The target is Protein GrpE, from Chloroflexota.

Target sequence: MNAQRDDERVANEASAPSGETANGAAPQAEERQPTLEEQLAAERERAETYYRNWQRSAADFINYKRRVEQERSEAAKLANAALAINLLPVFDDLDRAVESVDAHLAGLNWVQGIIAIHRKFKALLESMGVTEIAAAGEPFDPNIHEAVAQEPGEEGKVLHVLQKGYRLGDRVLRPALVIVGSGQPPAGSAPEHSN

Starting minibinder sequence: GDDDDDEEELRIIRDFLRILVDIPELEDLLIEYFYERRKGGDDDDEGEEALEFARDLLAILRRVKAAFEREVEALAKRLAERRRRRR

The predicted pose of the binder on its target:
Amino acid sequence: MNAQRDDERVANEASAPSGETANGAAPQAEERQPTLEEQLAAERERAETYYRNWQRSAADFINYKRRVEQERSEAAKLANAALAINLLPVFDDLDRAVESVDAHLAGLNWVQGIIAIHRKFKALLESMGVTEIAAAGEPFDPNIHEAVAQEPGEEGKVLHVLQKGYRLGDRVLRPALVIVGSGQPPAGSAPEHSN
Amino acid sequence: GDDDDDEEELRIIRDFLRILVDIPELEDLLIEYFYERRKGGDDDDEGEEALEFARDLLAILRRVKAAFEREVEALAKRLAERRRRRR
């Protein structure tokens, strides 16, 4: 795409007399006028330079726009993470309380109301991208779990979850607090109780 | 575009407010439960555990209310500041 109208206009100025002095080994190498062909080639080269510069500027703008959107998306995720961190201590208490509801209380209006608030609160966290860290029965992973004790059981496995952990995408907001298996047989295993 | 961030924050504020409006009524139900249980005069172990559980839940509800009010205020301030910068 190298059509440039300025080249055509330069060519119309017709400095043709300079081209005629090219007969034989003429010493016109000094101050000769460029031919129309040379003028056209120069203008085409200039047009190609402008076009390449334009293409680079367009690509730069597209890349800038993409980067600005990426940075805005990351800033929104950080704001959600900060919000979630502020809410998790309260949600954790509510979550444990709901898990502790005795069956004979479950029919009471205020218990049903608490359960509804817990459900809405959990949905709010999920809408922000907050999810629970998988822990029970999983291999222990120090990046997402925090071991607070070991007990007899399968080595390196999460045996119990003392406190749920949460993440926002790949960001750990709070690790799960867990008890990890030591590799020793569970208490009361028959092999260690010889008579 | 420009209004997508405003819509997201307004959605979050709305979700907080929907939960906030439920809390006073639930507090009243809990207070009524305390009043009725005390009036009964029977202090078996299950009754005492239920009252303790209800008291703990009331405290948790009040913490939820305070936390949500604080976060709604923070979101509303950010939204107002962003709109002021746009005109």

Every structure and every effect on binding described here is computed by a predictive model, not measured.

## Mutant 1: I60M/R63G

In the binder's second helix, Ile60 becomes a flexible methionine and Arg63 becomes glycine. The incumbent, meaning the best design so far, is the starting sequence, which cannot be placed reliably on the target. Which is predicted to bind more tightly, mutant or incumbent?

Result: The incumbent. The mutant's placement is also uncertain, so contacts cannot explain the difference. Glycine may weaken the helix, but neither swap is tested alone.

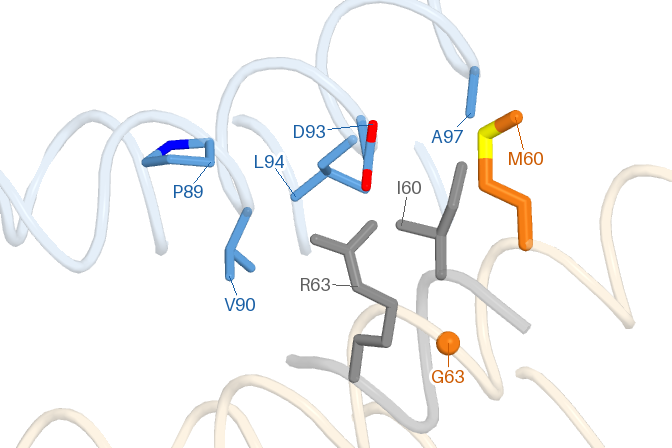
I60M/R63G near target Val90, Asp93 and Leu94, with old side chains in gray, new ones in orange and target residues in blue. The close-ups each come from a single predicted structure, whose polar contacts are dashed; some don't hold up in repeat predictions, and the text doesn't count them.

## Mutant 2: R63T/A67D

Binder Arg63 becomes threonine and Ala67 becomes aspartate, making the second helix more negative. Neither old residue has dependable contacts. Does predicted binding rise?

Result: No, it falls. There is still no trustworthy interface to inspect. Both new residues favor helices less than those they replace, which may contribute.

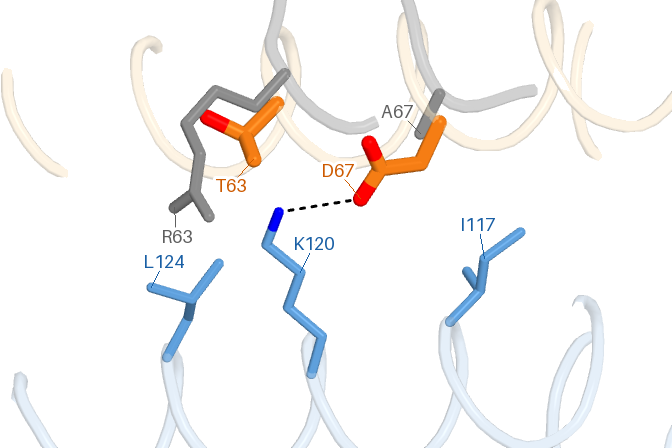
R63T/A67D near target Ile117, Lys120 and Leu124, with the old binder superimposed on the new pose.

## Mutant 3: I12M/D22Y

In the binder's first helix, Ile12 becomes methionine and the acidic Asp22 becomes an aromatic tyrosine. What the old residues touch is uncertain. Where does this mutant land relative to the incumbent in predicted binding?

Result: Below it. The binder's position remains unresolved, and the drop cannot be assigned to either swap.

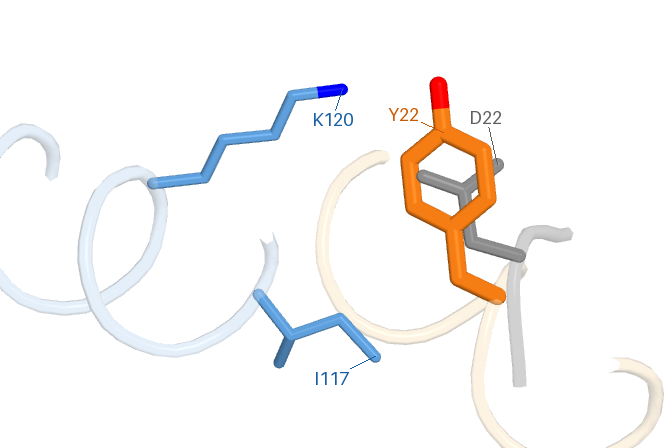
D22Y beside target Ile117 and Lys120.

## Mutant 4: Y33P

Binder Tyr33, a first-helix residue whose partners are unclear, becomes proline. Is it true that this leaves predicted binding unaffected?

Result: No, predicted binding drops. No reliable contacts are available to explain it, but proline lacks the backbone hydrogen that a helix uses for bonding and plausibly distorts this one.

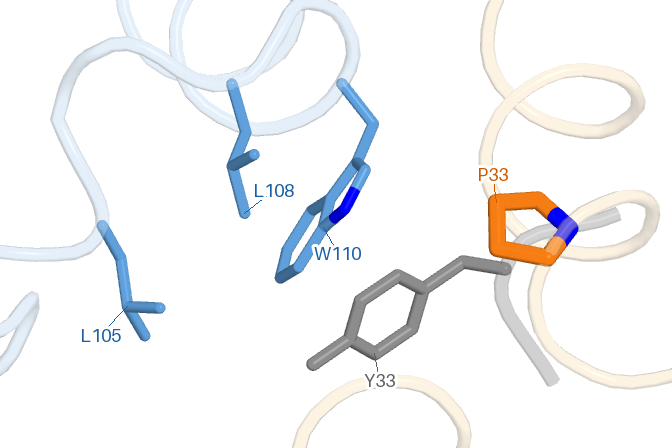
Y33P near target Leu105, Leu108 and Trp110.

## Mutant 5: L30I

Binder Leu30, also in the first helix and without assignable contacts, becomes isoleucine, which is the same size but branches closer to the backbone. Is this mutant predicted to bind more strongly?

Result: Yes, it is predicted to bind more strongly, and L30I is carried forward. The binder now has a credible position, with Ile30 resting against target Trp110. The altered branching may suit that broad ring, though there is no earlier interface to compare.

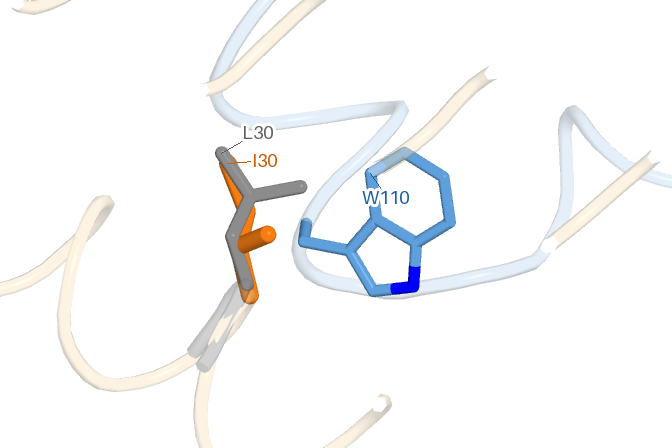
L30I beside target Trp110.

## Mutant 6: E49Q

Binder Glu49, in the second helix, has no consistent partner on the target. Glutamine keeps its shape and removes its charge. Should we expect tighter or looser binding than the incumbent's?

Result: Neither; predicted binding is about the same, and the incumbent stays. Gln49 finds no partner either, which probably explains why the charge matters little.

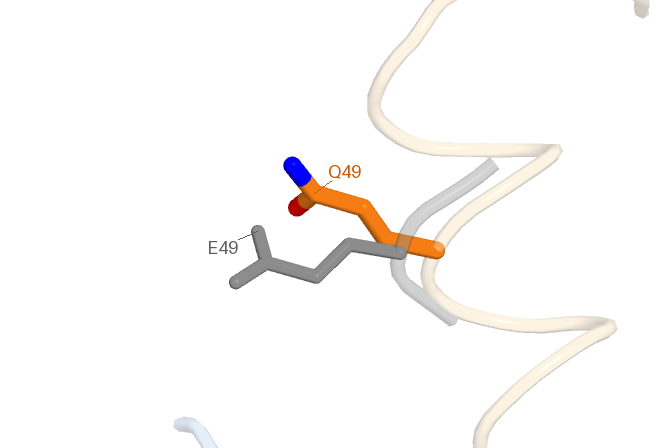
E49Q, with no target residue near enough to show.

## Mutant 7: L26K

Binder Leu26, in the first helix, lies against target Trp110, Gly113 and Ile114. It becomes a long, positively charged lysine. Which design has the tighter predicted binding?

Result: The incumbent. Lys26 meets target Gly113 and Ile117 but leaves Trp110 and Ile114. Binder Leu29 shifts from target Asn109 to Trp110, and binder Phe68 gains target Leu124. A long, charged side chain probably fits this nonpolar patch poorly.

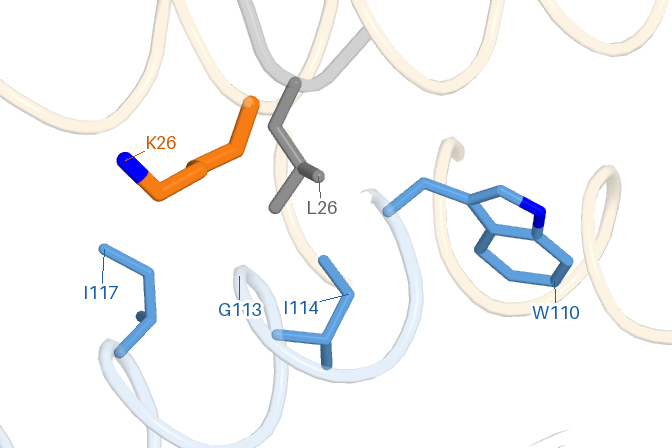
L26K with target Trp110, Gly113, Ile114 and Ile117.

## Mutant 8: L26M/L61A

Binder Leu26, on that same patch, becomes methionine. Binder Leu61, which touches target Ile114 from the second helix, shrinks to alanine. Does predicted binding rise?

Result: No, it falls. Met26 touches target Gly113, Ile114 and Ile117 but not Trp110, and Ala61 makes no lasting contact. Binder Leu29 gains target Trp110, while binder Ile19 and Tyr33 lose target Ile117 and Leu108, respectively. Lost packing at position 61 is a plausible cost, but either swap could be responsible.

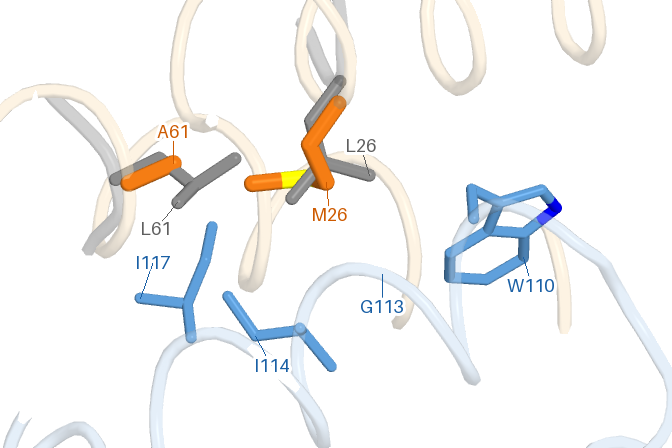
L26M/L61A with target Trp110, Gly113, Ile114 and Ile117.

## Mutant 9: L26S

Binder Leu26, still against target Trp110, Gly113 and Ile114, becomes a small, polar serine. Where does predicted binding land relative to the incumbent's?

Result: Above it, so L26S joins L30I. Ser26 only grazes target Gly113, Ile114 and Ile117. Binder Leu29 gains target Trp110, Leu61 gains target Ile117 and Phe68 gains target Leu124, while binder Ile19 and Tyr33 again lose target Ile117 and Leu108. A small residue may let the helices settle against the target in a way that leucine, lysine and methionine do not.

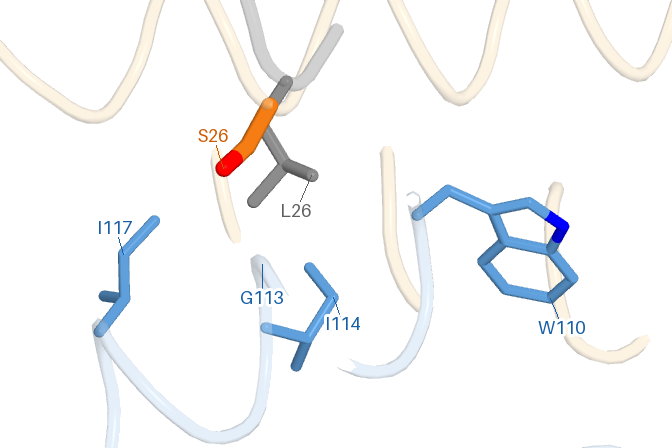
L26S with target Trp110, Gly113, Ile114 and Ile117.

## Mutant 10: L29E

Binder Leu29, in the first helix, leans on target Asn109 and Trp110. It becomes a negatively charged glutamate. Is predicted binding unaffected?

Result: No, it drops. Glu29 keeps no steady hold on the target, although binder Asp22 picks up target Ile117 and binder Phe34 picks up target Trp110. These additions apparently cannot replace leucine's nonpolar cover of the tryptophan.

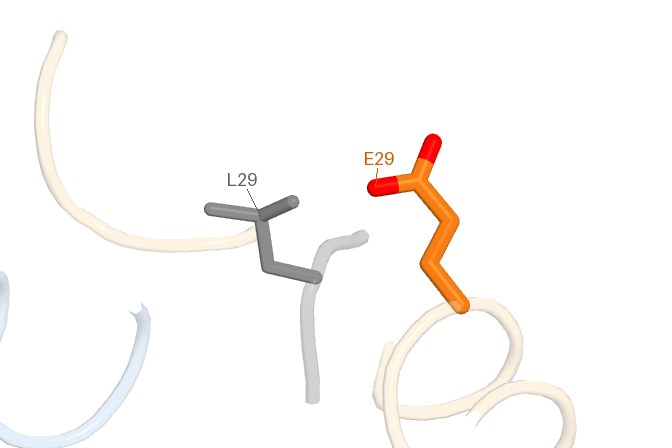
L29E, with the old binder superimposed on the new pose and no target residue close enough to draw.

## Mutant 11: F16M/V64I

Binder Phe16, in the first helix, contacts target Leu83, Leu87 and Leu124 and becomes methionine. Binder Val64, in the second, contacts target Phe121 and becomes isoleucine. Is this mutant predicted to bind more strongly?

Result: Yes, the predicted gain is large, and both swaps enter the incumbent. Met16 keeps the same leucines, while Ile64 adds target Val90 and Leu94 to Phe121. Binder Glu8 gains a hydrogen bond to target Asn80, Ile12 reaches target Met128 and Ile19 reaches target Phe121; binder Leu61 loses target Ile117.

Methionine may adapt to the leucines better than a rigid ring, and isoleucine may fill space that valine leaves open. Neither is tested alone, so the credit belongs to the pair.

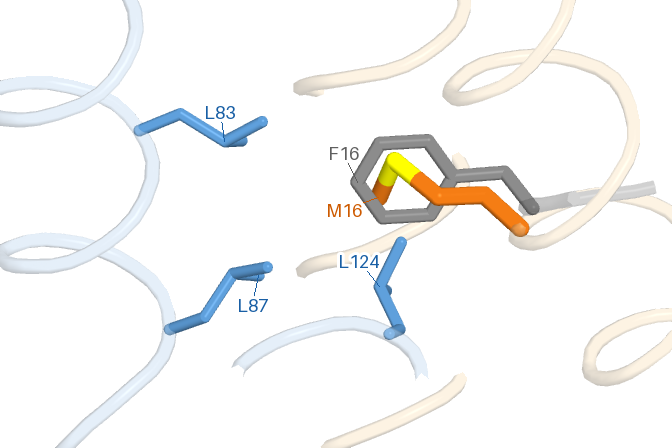
F16M among target Leu83, Leu87 and Leu124.

## Mutant 12: Y35E

Binder Tyr35, in the first helix, makes no regular contact with the target. It becomes glutamate. Is the modelled binding tighter or looser than the incumbent's?

Result: Neither; the mutant is predicted to bind about as well and is not kept. Glu35 also stays off the target, probably why trading a ring for a charge has so little effect.

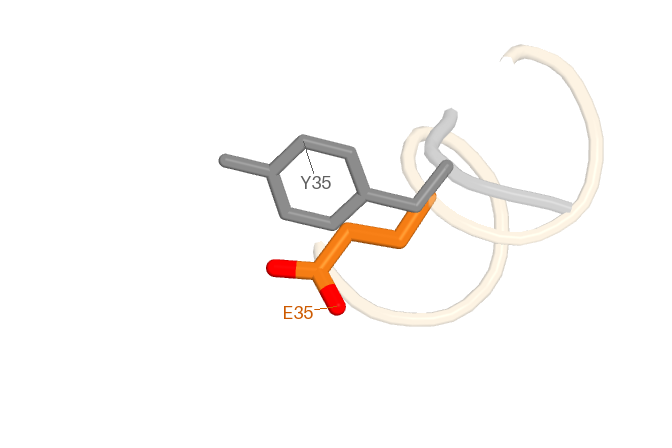
Y35E, with no target residue within drawing range.

## Mutant 13: E71Y

Binder Glu71, in the second helix, sits against target Leu83 and Asn86 and hydrogen bonds to the latter. It becomes tyrosine. Which is expected to bind more tightly, mutant or incumbent?

Result: The incumbent. Tyr71 retains those interactions and adds target Leu87, while binder Ile64 loses target Leu94. The bulky ring may nudge the helix out of position, but the contacts do not clearly explain the decline.

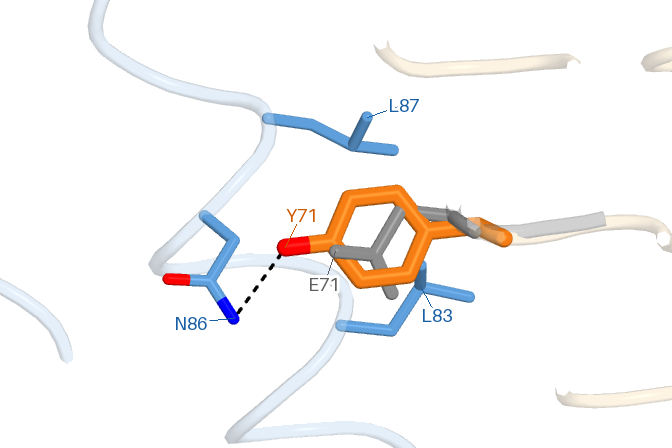
E71Y with target Leu83, Asn86 and Leu87.

## Mutant 14: R18W

Binder Arg18, in the first helix, just brushes target Lys120. Tryptophan replaces its positive charge with a large ring system. Does computed binding rise?

Result: No, it stays flat, and the incumbent remains. Trp18 makes similarly slight contact with target Lys120, suggesting that this position is too peripheral to matter much.

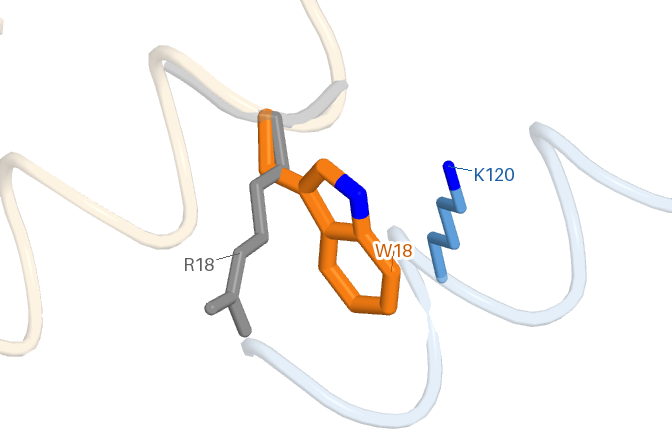
R18W beside target Lys120.

## Mutant 15: G40S/A67L

Binder Gly40, in the first helix and without a target partner, becomes serine. Binder Ala67, in the second, lightly touches target Leu87 and Val90 and becomes leucine. Where does the prediction place this mutant relative to the incumbent?

Result: On par, so neither swap is kept. Ser40 remains unengaged, and Leu67 presses against target Asn86 and Leu87. However, binder Met16 loses target Leu87, Ile64 loses target Leu94 and Glu71 loses its packing against target Asn86. Gains and losses may cancel.

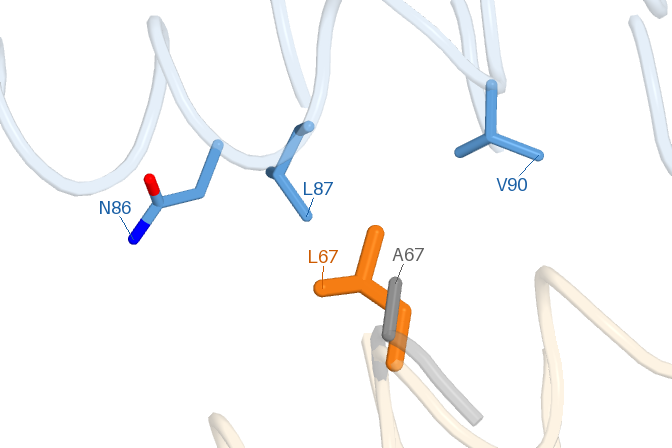
A67L with target Asn86, Leu87 and Val90.

## Mutant 16: A74K

Binder Ala74, in the second helix, has no stable target contact and becomes lysine. Is it true that predicted binding is unaffected?

Result: Yes, essentially, and the incumbent stands. Lys74 only skims target Asn86, probably too lightly to contribute.

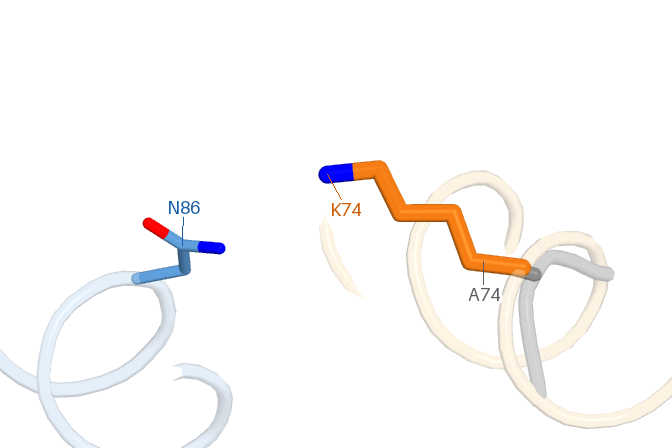
A74K beside target Asn86.

## Mutant 17: A67L

Binder Ala67, in glancing contact with target Leu87 and Val90, now becomes leucine with no accompanying swap. Is this mutant predicted to bind more strongly?

Result: No, predicted binding is comparable, and Ala67 stays. Leu67 rests on target Leu87, while binder Met16, Ile64 and Glu71 lose the same contacts as in G40S/A67L. This ties those losses to the leucine, which seems to gain its contact at its neighbors' expense.

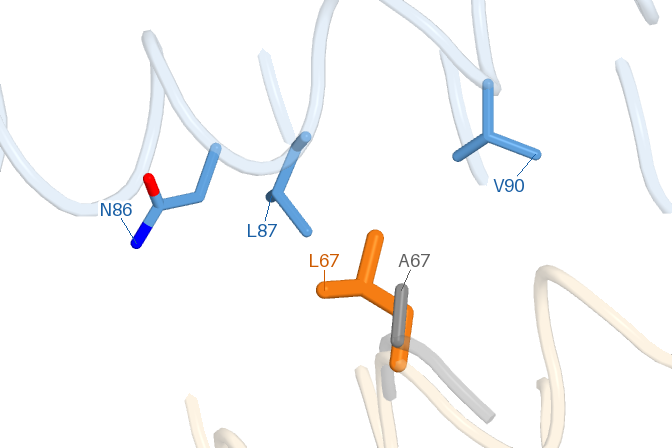
A67L near target Asn86, Leu87 and Val90.

## Mutant 18: R63K/A67L

Binder Arg63 lies against target Val90 and forms a salt bridge with target Asp93. It becomes lysine, while binder Ala67, a helical turn away beside target Leu87 and Val90, becomes leucine. Should we expect tighter or looser binding than the incumbent's?

Result: Neither; predicted binding is about equal, and the incumbent is retained. Lys63 preserves both interactions, suggesting that either long, positive side chain can serve. Leu67 meets target Leu87 and Val90, with the familiar losses at binder Met16, Ile64 and Glu71.

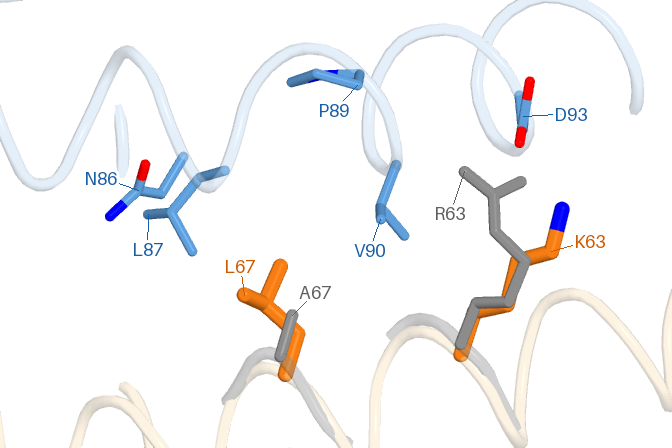
R63K/A67L with target Asn86, Leu87, Val90 and Asp93.

## The final design

The best design is the one reached in mutant 11. It carries F16M/L26S/L30I/V64I and is predicted to bind far better than the start, with a confidently modelled interface.

Final sequence: GDDDDDEEELRIIRDMLRILVDIPESEDLIIEYFYERRKGGDDDDEGEEALEFARDLLAILRRIKAAFEREVEALAKRLAERRRRRR

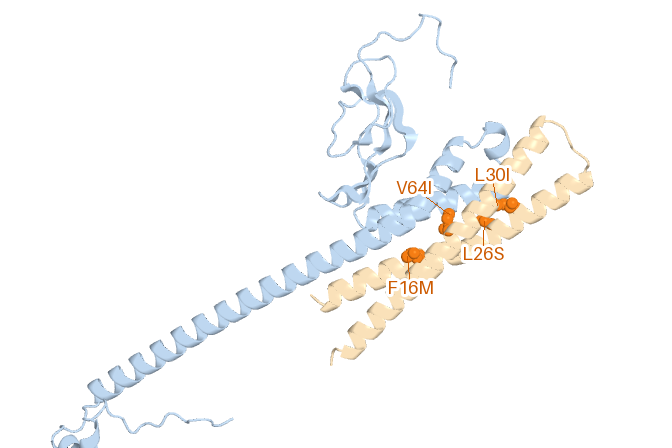
The whole final complex, with the target in pale blue, the binder in pale orange and side chains that differ from the start as orange spheres.

## What this target wants from a binder

The predictions favor two binder helices that present a mostly nonpolar face to the target's helices. At one end, binder Leu29, Ile30, Tyr33, Phe53, Ala54 and Leu57 surround target Trp110, with binder Leu57 and Leu61 covering target Ile114. Nearby, opposite target Gly113, binder position 26 does best with a small serine among the residues tried.

Further along, binder Met16, Ile19, Ile64 and Phe68 cover the surface formed by target Leu83, Leu87, Val90, Leu94, Phe121 and Leu124. A flexible methionine at 16 together with isoleucine at 64 gives the largest predicted gain.

Polar pairs border this face. Binder Asp2, Asp22 and Arg63 form salt bridges with target Arg72, Lys120 and Asp93, respectively, and binder Glu8 and Glu71 hydrogen bond to target Asn80 and Asn86. Their separate contributions are mostly untested, though lysine appears acceptable at 63.

The predictions disfavor lysine at binder position 26, glutamate at 29, proline at 33 and tyrosine at 71. They show no clear benefit from leucine at 67 or from the swaps tried at the peripheral positions 18, 35, 40, 49 and 74. Overall, they favor side chains that let the whole face fit, even when that means a smaller residue.